The binder, an antibody Fv, covers a surface of strands, helices and loops on a NIPSNAP family protein from Alphaproteobacteria, where charged side chains mingle with nonpolar ones. Every structure and binding verdict here comes from computation rather than experiment.

Target sequence, possibly a single domain: MRYELRIYEPQEGRAEALRQRFEQHVLRIFPRHGIEVVGVFAPEPADGRLCYLTRFPDGAASEAAWARFNADAEWRDIKAASEREAGGPLMKAQSVTVLAALRPELALG

Starting design: VH: EVQLVESGGGLVKPGGSLKLSCAASGFIVSKKDMSWVRQSPEKRLEWVAEVKKYGDKTYYPDTLTGRFTISRDNAKNTLYLEMTSLRSEDTAMYYCASDVKNKNYWGQGTLVTVSA VL: DIVMTQSPSSLAVSVGEKVTMSCRSSQSLLAGADGDNALAWFQQKPGQSPKMLIYWATYRESGVPDRFTGSGSGTDFTLTISSVQAEDLAVYYCKQDYKGPTFGGGTKLEIK

This is the structural model for those sequences.
Amino acid sequence: MRYELRIYEPQEGRAEALRQRFEQHVLRIFPRHGIEVVGVFAPEPADGRLCYLTRFPDGAASEAAWARFNADAEWRDIKAASEREAGGPLMKAQSVTVLAALRPELALG
Amino acid sequence: EVQLVESGGGLVKPGGSLKLSCAASGFIVSKKDMSWVRQSPEKRLEWVAEVKKYGDKTYYPDTLTGRFTISRDNAKNTLYLEMTSLRSEDTAMYYCASDVKNKNYWGQGTLVTVSA
Amino acid sequence: DIVMTQSPSSLAVSVGEKVTMSCRSSQSLLAGADGDNALAWFQQKPGQSPKMLIYWATYRESGVPDRFTGSGSGTDFTLTISSVQAEDLAVYYCKQDYKGPTFGGGTKLEIK
């Protein structure tokens, strides 16, 4: 099992739009492409960043899943519409940390 | 109006130290990611330090770790770069930079010359 | 470190001509989930500090004329100036921000 911790940093003034796009659209589209979300989080105290954890069978499955998601026509339309409304991209930066369970019995269920 | 004004550059001998300042106006330094970038006499650009608004975490290229320290004084609204053990290859124009209201801003730079 | 290679190192054109310049990275700059590339273009006019023109490979910074266009994906990127103006005399740099920012060596644009 490969886990990926992703942290989205919003563009200034666009944190709410980024969060709403993620909750209302992205989370719904992810399963279509085999992107399994294990948890969605925000820092405490809230600072506008969005954190979430995904898992995949392996790195090749991850690469293929993200490629399919990026090519999804519904997602491309939603991304474009949200960026037109905001006047630009919603995201300033993104980080990915690749993780594995320290031991199999410590993996998320 | 957003402005970044660097100062503290000058001539220093190898092995010496300098502390550069970047005075900011039009925004609050603690609420932005801030960075230092230098430009060599050969016009090569190199990122040298960053402080993130998230927890004030700092980052440096591996080649500069331990010699350069980025910090800020929120009461003075000023970013700093402390440089130690300076070498001739550290000779450069040093700029501070930040994104404010989704636009990228740079200061005018301050010149550091490291020469015997 | 991700190495950024720019070409040509310099070129000279007349006002009104179309200019293209290239930036190649040693690794893909595709920043995951959004399909955006962590690549920016900067302009540095003589005696001035760098100014960002393009971010995320294709998005124009506020106030940048629409004659400047960024394109490309993965490892190969292009900056295009559709009709060069006299004020475009500058050195143009690409920068990756995917992992530990690094800059290309620059392309010097001269006006004949």

Numbering is sequential along each chain. Binder residues are marked VH or VL, and unmarked residues are the target's. Initially, VH meets Glu9, Glu12 and Lys92, while VL reaches Trp66, Lys79, Glu83 and Pro89. Each design is built on, and compared with, the best design so far.

What would you expect VL Gly32Asp with VL Asp34Lys to do to binding?

Result: Probably weaken it greatly. In CDR-L1, VL Gly32 grazes Arg6, Asn70 and Gln94, and VL Asp34 rests against Lys79. The variant cannot be placed reliably, so its contacts are unknown. A lysine beside Lys79 could be repelled, though neither replacement is isolated.

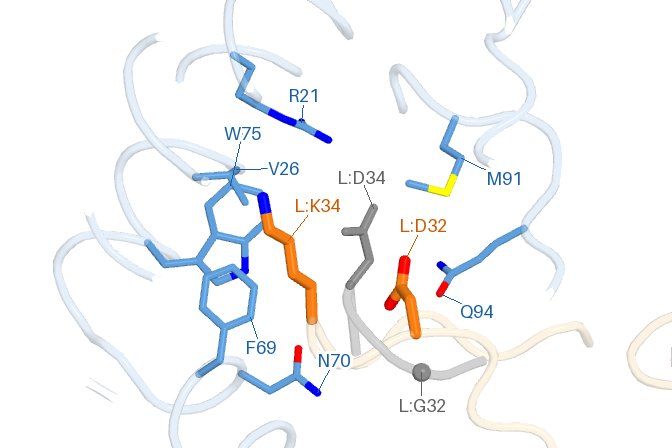
VL Asp34Lys and VL Gly32Asp overlaid on the earlier pose near Arg21, Asn70 and Gln94, with old side chains gray, new ones orange and target residues blue. The close-ups each come from a single predicted structure, whose polar contacts are dashed; only those that persist from model to model count as bonds in the text.

Do VL Asp34Arg and VL Tyr59Phe render the binder less effective?

Result: Yes, far less, by prediction. VL Arg34 lies against Met91 instead of Lys79. In CDR-L2, VL Phe59 touches Gly88 and Pro89 but lacks the hydroxyl that hydrogen-bonds to Lys79 and Glu83. The VH Asp99 salt bridge to Lys92 and the VL Trp56 bond to Met91 also disappear. Either replacement could be responsible.

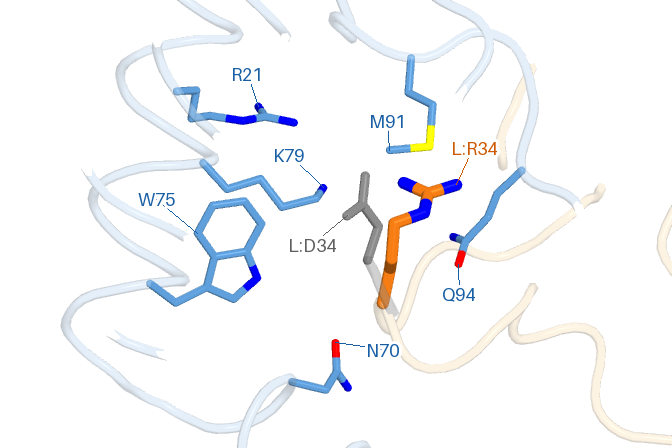
VL Asp34Arg, with Arg21, Lys79 and Met91.

Would the binder bind better or worse after VH Lys52Asn and VH Tyr54Lys?

Result: Much worse, the prediction suggests. In CDR-H2, VH Lys52 forms a salt bridge with Glu9, and VH Tyr54 lies across Glu9, Asp47 and Arg49. No dependable binding position emerges for the variant, perhaps because it gives up a charge pair and a broad ring together.

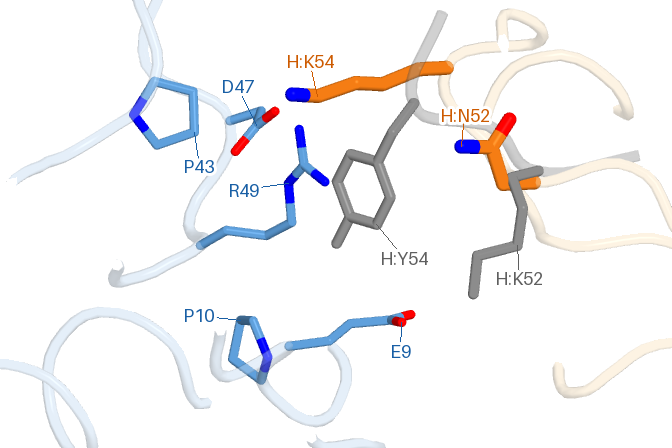
VH Tyr54Lys and VH Lys52Asn overlaid on the earlier pose near Glu9, Asp47 and Arg49.

Should you expect VL Trp56Lys to leave binding intact, or change it?

Result: Change it, for the better, as modelled. In CDR-L2, VL Trp56 touches Pro89 and hydrogen-bonds to the Met91 backbone. Lysine keeps both contacts and adds a bond to the Lys92 backbone. Its flexible chain and amino group plausibly suit exposed carbonyl oxygens better than a rigid ring does. This replacement is carried forward.

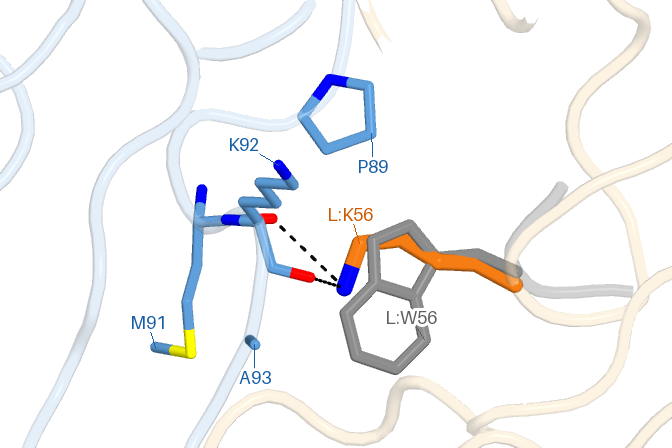
VL Trp56Lys, with Pro89, Met91 and Lys92.

Will the target be bound less tightly after VH Lys101Asp and VL Ala31Trp?

Result: No, more tightly, by prediction. In CDR-L1, VL Trp31 hydrogen-bonds to Gln94, as the alanine does, and adds contact with Ala93 and Gln94. In CDR-H3, VH Asp101 retains the backbone bond to Glu12 despite bringing like charges together. VL Asp34 gains a salt bridge with Arg21. The ring's extra surface may help, but the credit cannot be divided. Both replacements are kept.

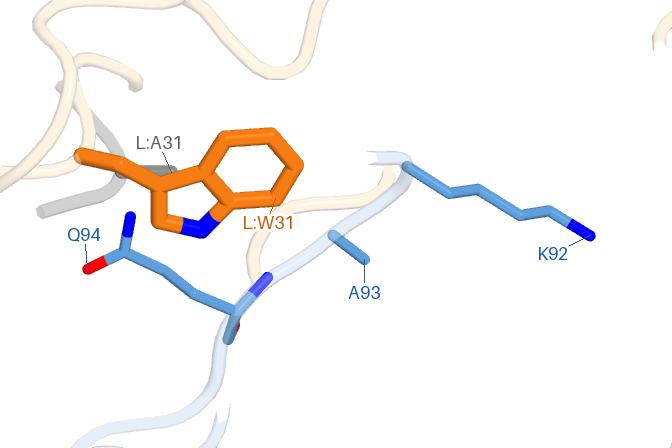
VL Ala31Trp, with Lys92, Ala93 and Gln94.

Do VH Lys32Trp and VL Ala33Thr make this a better or a worse binder?

Result: A worse predicted binder. In CDR-H1, VH Trp32 touches Glu12 without the lysine's salt bridge. VL Thr33 stays against Arg6, Tyr8 and Trp66, hydrogen-bonding to Tyr8 as well as Gln94. However, the bonds from VH Asp99 to Lys92 and VH Asp101 to Glu12 are lost, suggesting that added bulk at one site or both disturbs the fit.

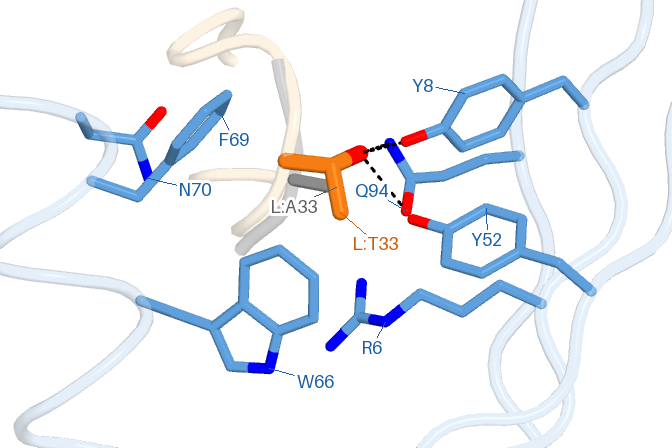
VL Ala33Thr, with Arg6, Tyr8, Trp66 and Gln94.

What, if anything, would VL Gly32Asp with VL Gly35Ile do to binding strength?

Result: Probably little. Both glycines hydrogen-bond to Asn70 through their backbones. VL Asp32 keeps that bond, touches Trp66 and forms a salt bridge with Arg6. VL Ile35 trades its bond for contact with Asn70, Arg76 and Lys79, and VL Trp31 reaches Lys92. The added contacts do not explain the unchanged outcome, and neither replacement is kept. Tolerance of VL Asp32 here casts suspicion on VL Lys34 in the first design.

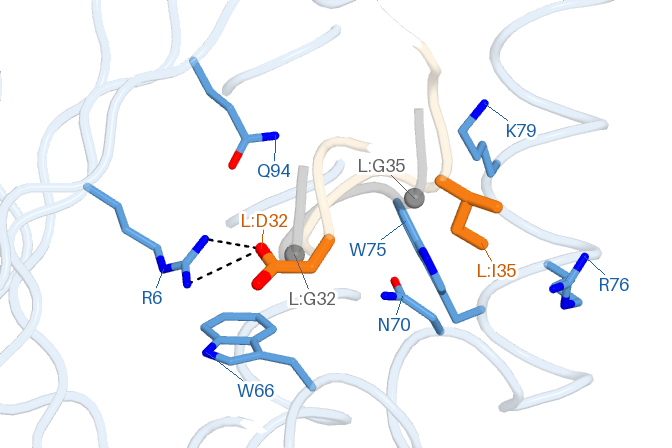
VL Gly32Asp and VL Gly35Ile, with Arg6, Trp66, Asn70 and Lys79.

Is the binder less effective after VL Trp31Tyr and VL Lys56Trp?

Result: Yes, it is predicted to be much less effective, with no trustworthy placement on the target. The pair shrinks the ring against Ala93 and Gln94 and removes the lysine that bonds to the Met91 and Lys92 backbones. The earlier comparison at VL 56 suggests that restoring tryptophan contributes, while the tyrosine's share is unknown.

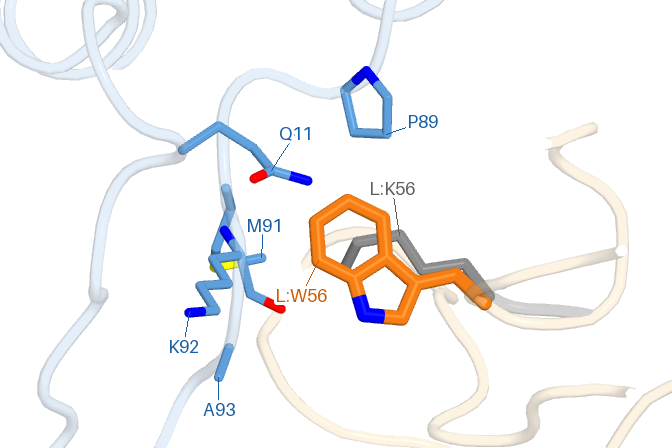
VL Lys56Trp overlaid on the earlier pose near Pro89, Met91 and Lys92.

Would binding be better or worse with VH Asp101Asn and VL Tyr59Asp?

Result: Far worse, as computed. VH Asn101 preserves the backbone bond to Glu12 and removes the like-charge pairing, which looks harmless. VL Asp59 only brushes Pro89, losing the tyrosine's bonds to Lys79 and Glu83. That loss is the likelier cause, since the phenylalanine design also lacks these bonds and fares poorly.

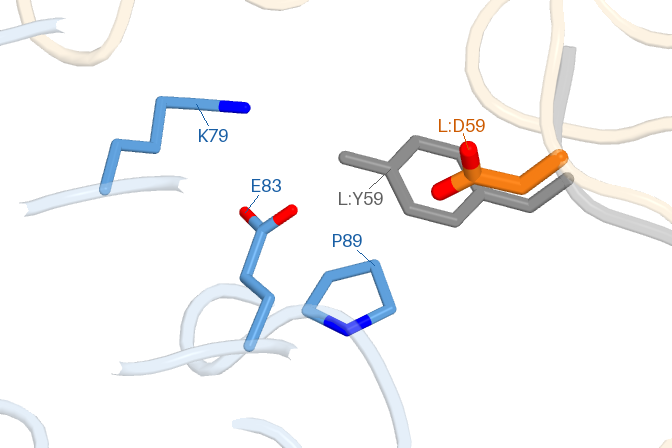
VL Tyr59Asp, with Lys79, Glu83 and Pro89.

Should VH Tyr54Asp and VL Asp36Phe leave binding intact, or change it?

Result: The predicted change is large, and for the worse. VH Asp54 makes no lasting contact where tyrosine covers Glu9, Asp47 and Arg49. In CDR-L1, VL Phe36 exchanges a salt bridge with Lys79 for contact with Met91 and Ala93. VL Asp34 gains a backbone bond to Lys79 but nears the like-charged Glu83. Three other links break: VH Lys52 to Glu9, VH Asp99 to Lys92 and VL Tyr59 to Lys79. Nonpolar contact apparently cannot offset so many polar losses.

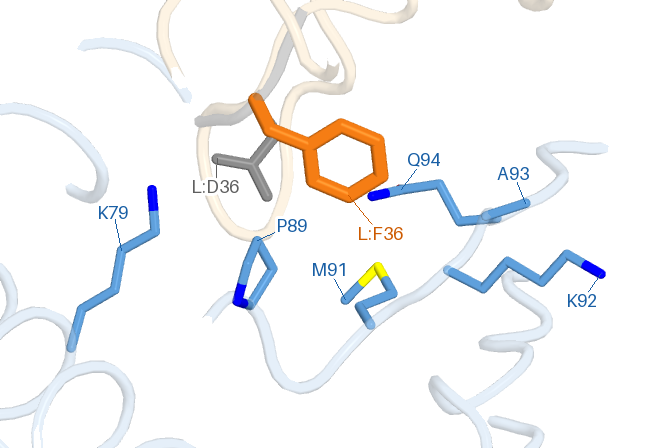
VL Asp36Phe, with Lys79, Met91 and Ala93.

Will VH Asn102Lys and VL Asp36Thr loosen the hold on the target?

Result: Yes, a much looser hold is expected. In CDR-H3, VH Lys102 keeps the asparagine's contact with Gln11 and bond to the Glu12 backbone, but sits against the positive Arg14. VL Thr36 only skims Lys79 and Met91, forfeiting the salt bridge. Repulsion, the lost charge pair or both may outweigh the contact VH Asp99 gains with Lys92.

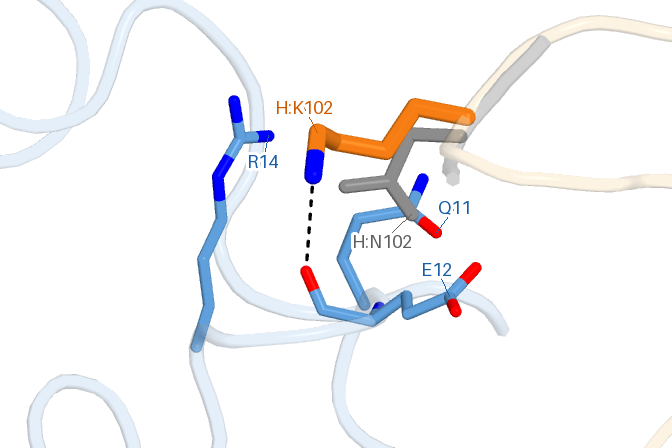
VH Asn102Lys, with Gln11, Glu12 and Arg14.

Does VL Gly32Leu turn this into a better or a worse binder?

Result: A better one, by prediction. The glycine offers a backbone bond to Asn70, whereas leucine settles against Trp66, Ala67 and Asn70. The loop's other contacts shift: VL Asp34 gains a hydrogen bond to Gln94, VL Trp31 loses its Gln94 bond and Ala93 contact, and VL Ala33 leaves Tyr8. Covering this partly nonpolar helical patch seems worth the exchange, and the leucine is carried forward.

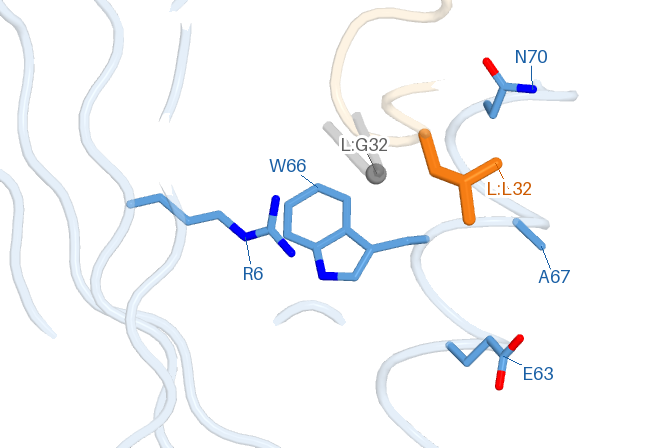
VL Gly32Leu, with Trp66, Ala67 and Asn70.

What would you expect of binding after VH Tyr54Arg and VL Tyr55Arg?

Result: It probably weakens. VH Arg54 gains salt bridges with Glu9 and Asp47 but lies beside the like-charged Arg49, and VH Lys52 loses its own bridge to Glu9. In the framework, VL Arg55 gives up the tyrosine's Pro89 contact and scarcely reaches Gln11. VH Asp99 also loses its bridge to Lys92, and VH Asn102 has less contact with Glu12. The new charge pairs seem to displace existing ones.

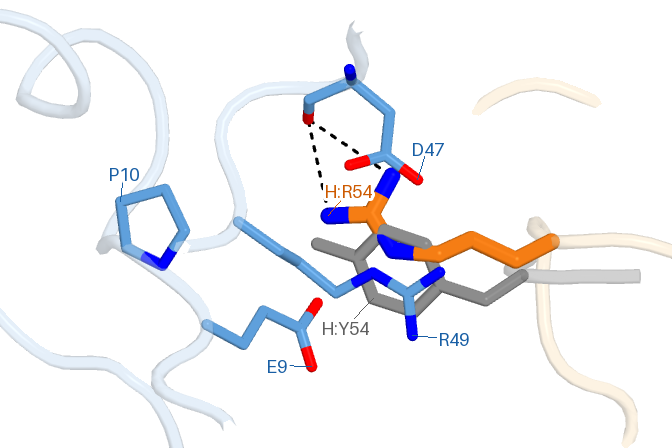
VH Tyr54Arg, with Glu9, Asp47 and Arg49.

Does VH Lys32Gln render the binder less effective?

Result: No, it is predicted to be about equally effective. Glutamine replaces the salt bridge to Glu12 with a hydrogen bond, so a polar partner seems sufficient without a charge. The best design so far retains lysine.

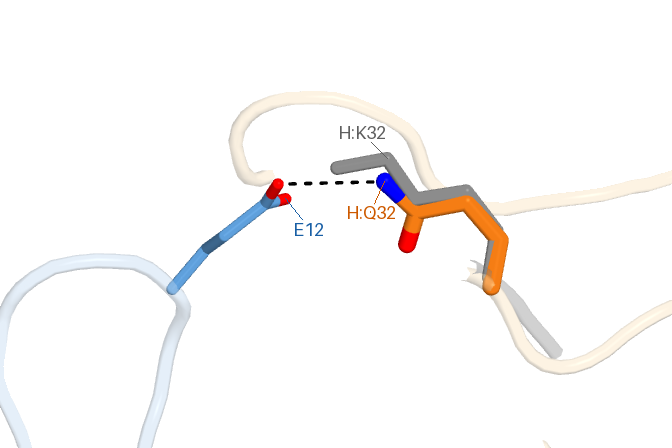
VH Lys32Gln, with Glu12.

Would the binder bind better or worse after VL Asp34Asn?

Result: Neither; predicted binding is similar. Asparagine, like aspartate, touches Met91 and hydrogen-bonds to Gln94. A negative charge appears unnecessary here, and the replacement is not adopted.

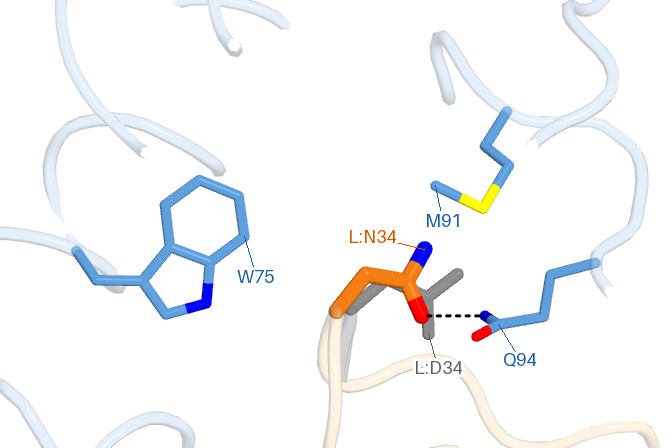
VL Asp34Asn, with Trp75, Met91 and Gln94.

The best design overall carries VH Lys101Asp, VL Ala31Trp, VL Gly32Leu and VL Trp56Lys. Its interface is modelled with confidence, and it is predicted to bind far better than the start.

Final design: VH: EVQLVESGGGLVKPGGSLKLSCAASGFIVSKKDMSWVRQSPEKRLEWVAEVKKYGDKTYYPDTLTGRFTISRDNAKNTLYLEMTSLRSEDTAMYYCASDVDNKNYWGQGTLVTVSA VL: DIVMTQSPSSLAVSVGEKVTMSCRSSQSLLWLADGDNALAWFQQKPGQSPKMLIYKATYRESGVPDRFTGSGSGTDFTLTISSVQAEDLAVYYCKQDYKGPTFGGGTKLEIK

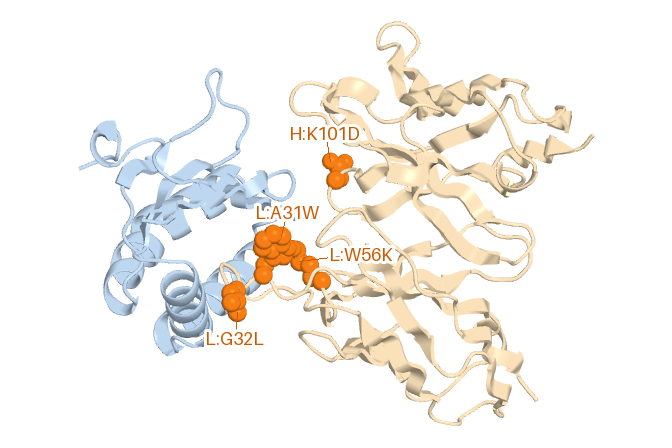
The final complex, with the target pale blue, the binder pale orange and side chains that differ from the start as orange spheres.

The predictions favor nonpolar cover from CDR-L1 within a network of polar contacts. The clearest preferences are leucine at VL 32, against Trp66 and Ala67, and lysine at VL 56, bonding to the Met91 and Lys92 backbones. Tryptophan at VL 31, finally resting on Gln94 and Val96, is supported only together with VH Asp101. VH 32 accepts lysine or glutamine, and VL 34 aspartate or asparagine.

Evidence from paired replacements favors keeping the tyrosines at VH 54, VL 55 and VL 59, along with VH Asn102 and the salt bridges from VH Lys52 to Glu9 and VL Asp36 to Lys79. Loss of the VH Asp99 bridge to Lys92 repeatedly accompanies weaker predicted binding. The same evidence argues against positive side chains at VL 34 or VH 102, combined extra bulk at VH 32 and VL 33, and new contacts gained by breaking the established polar network.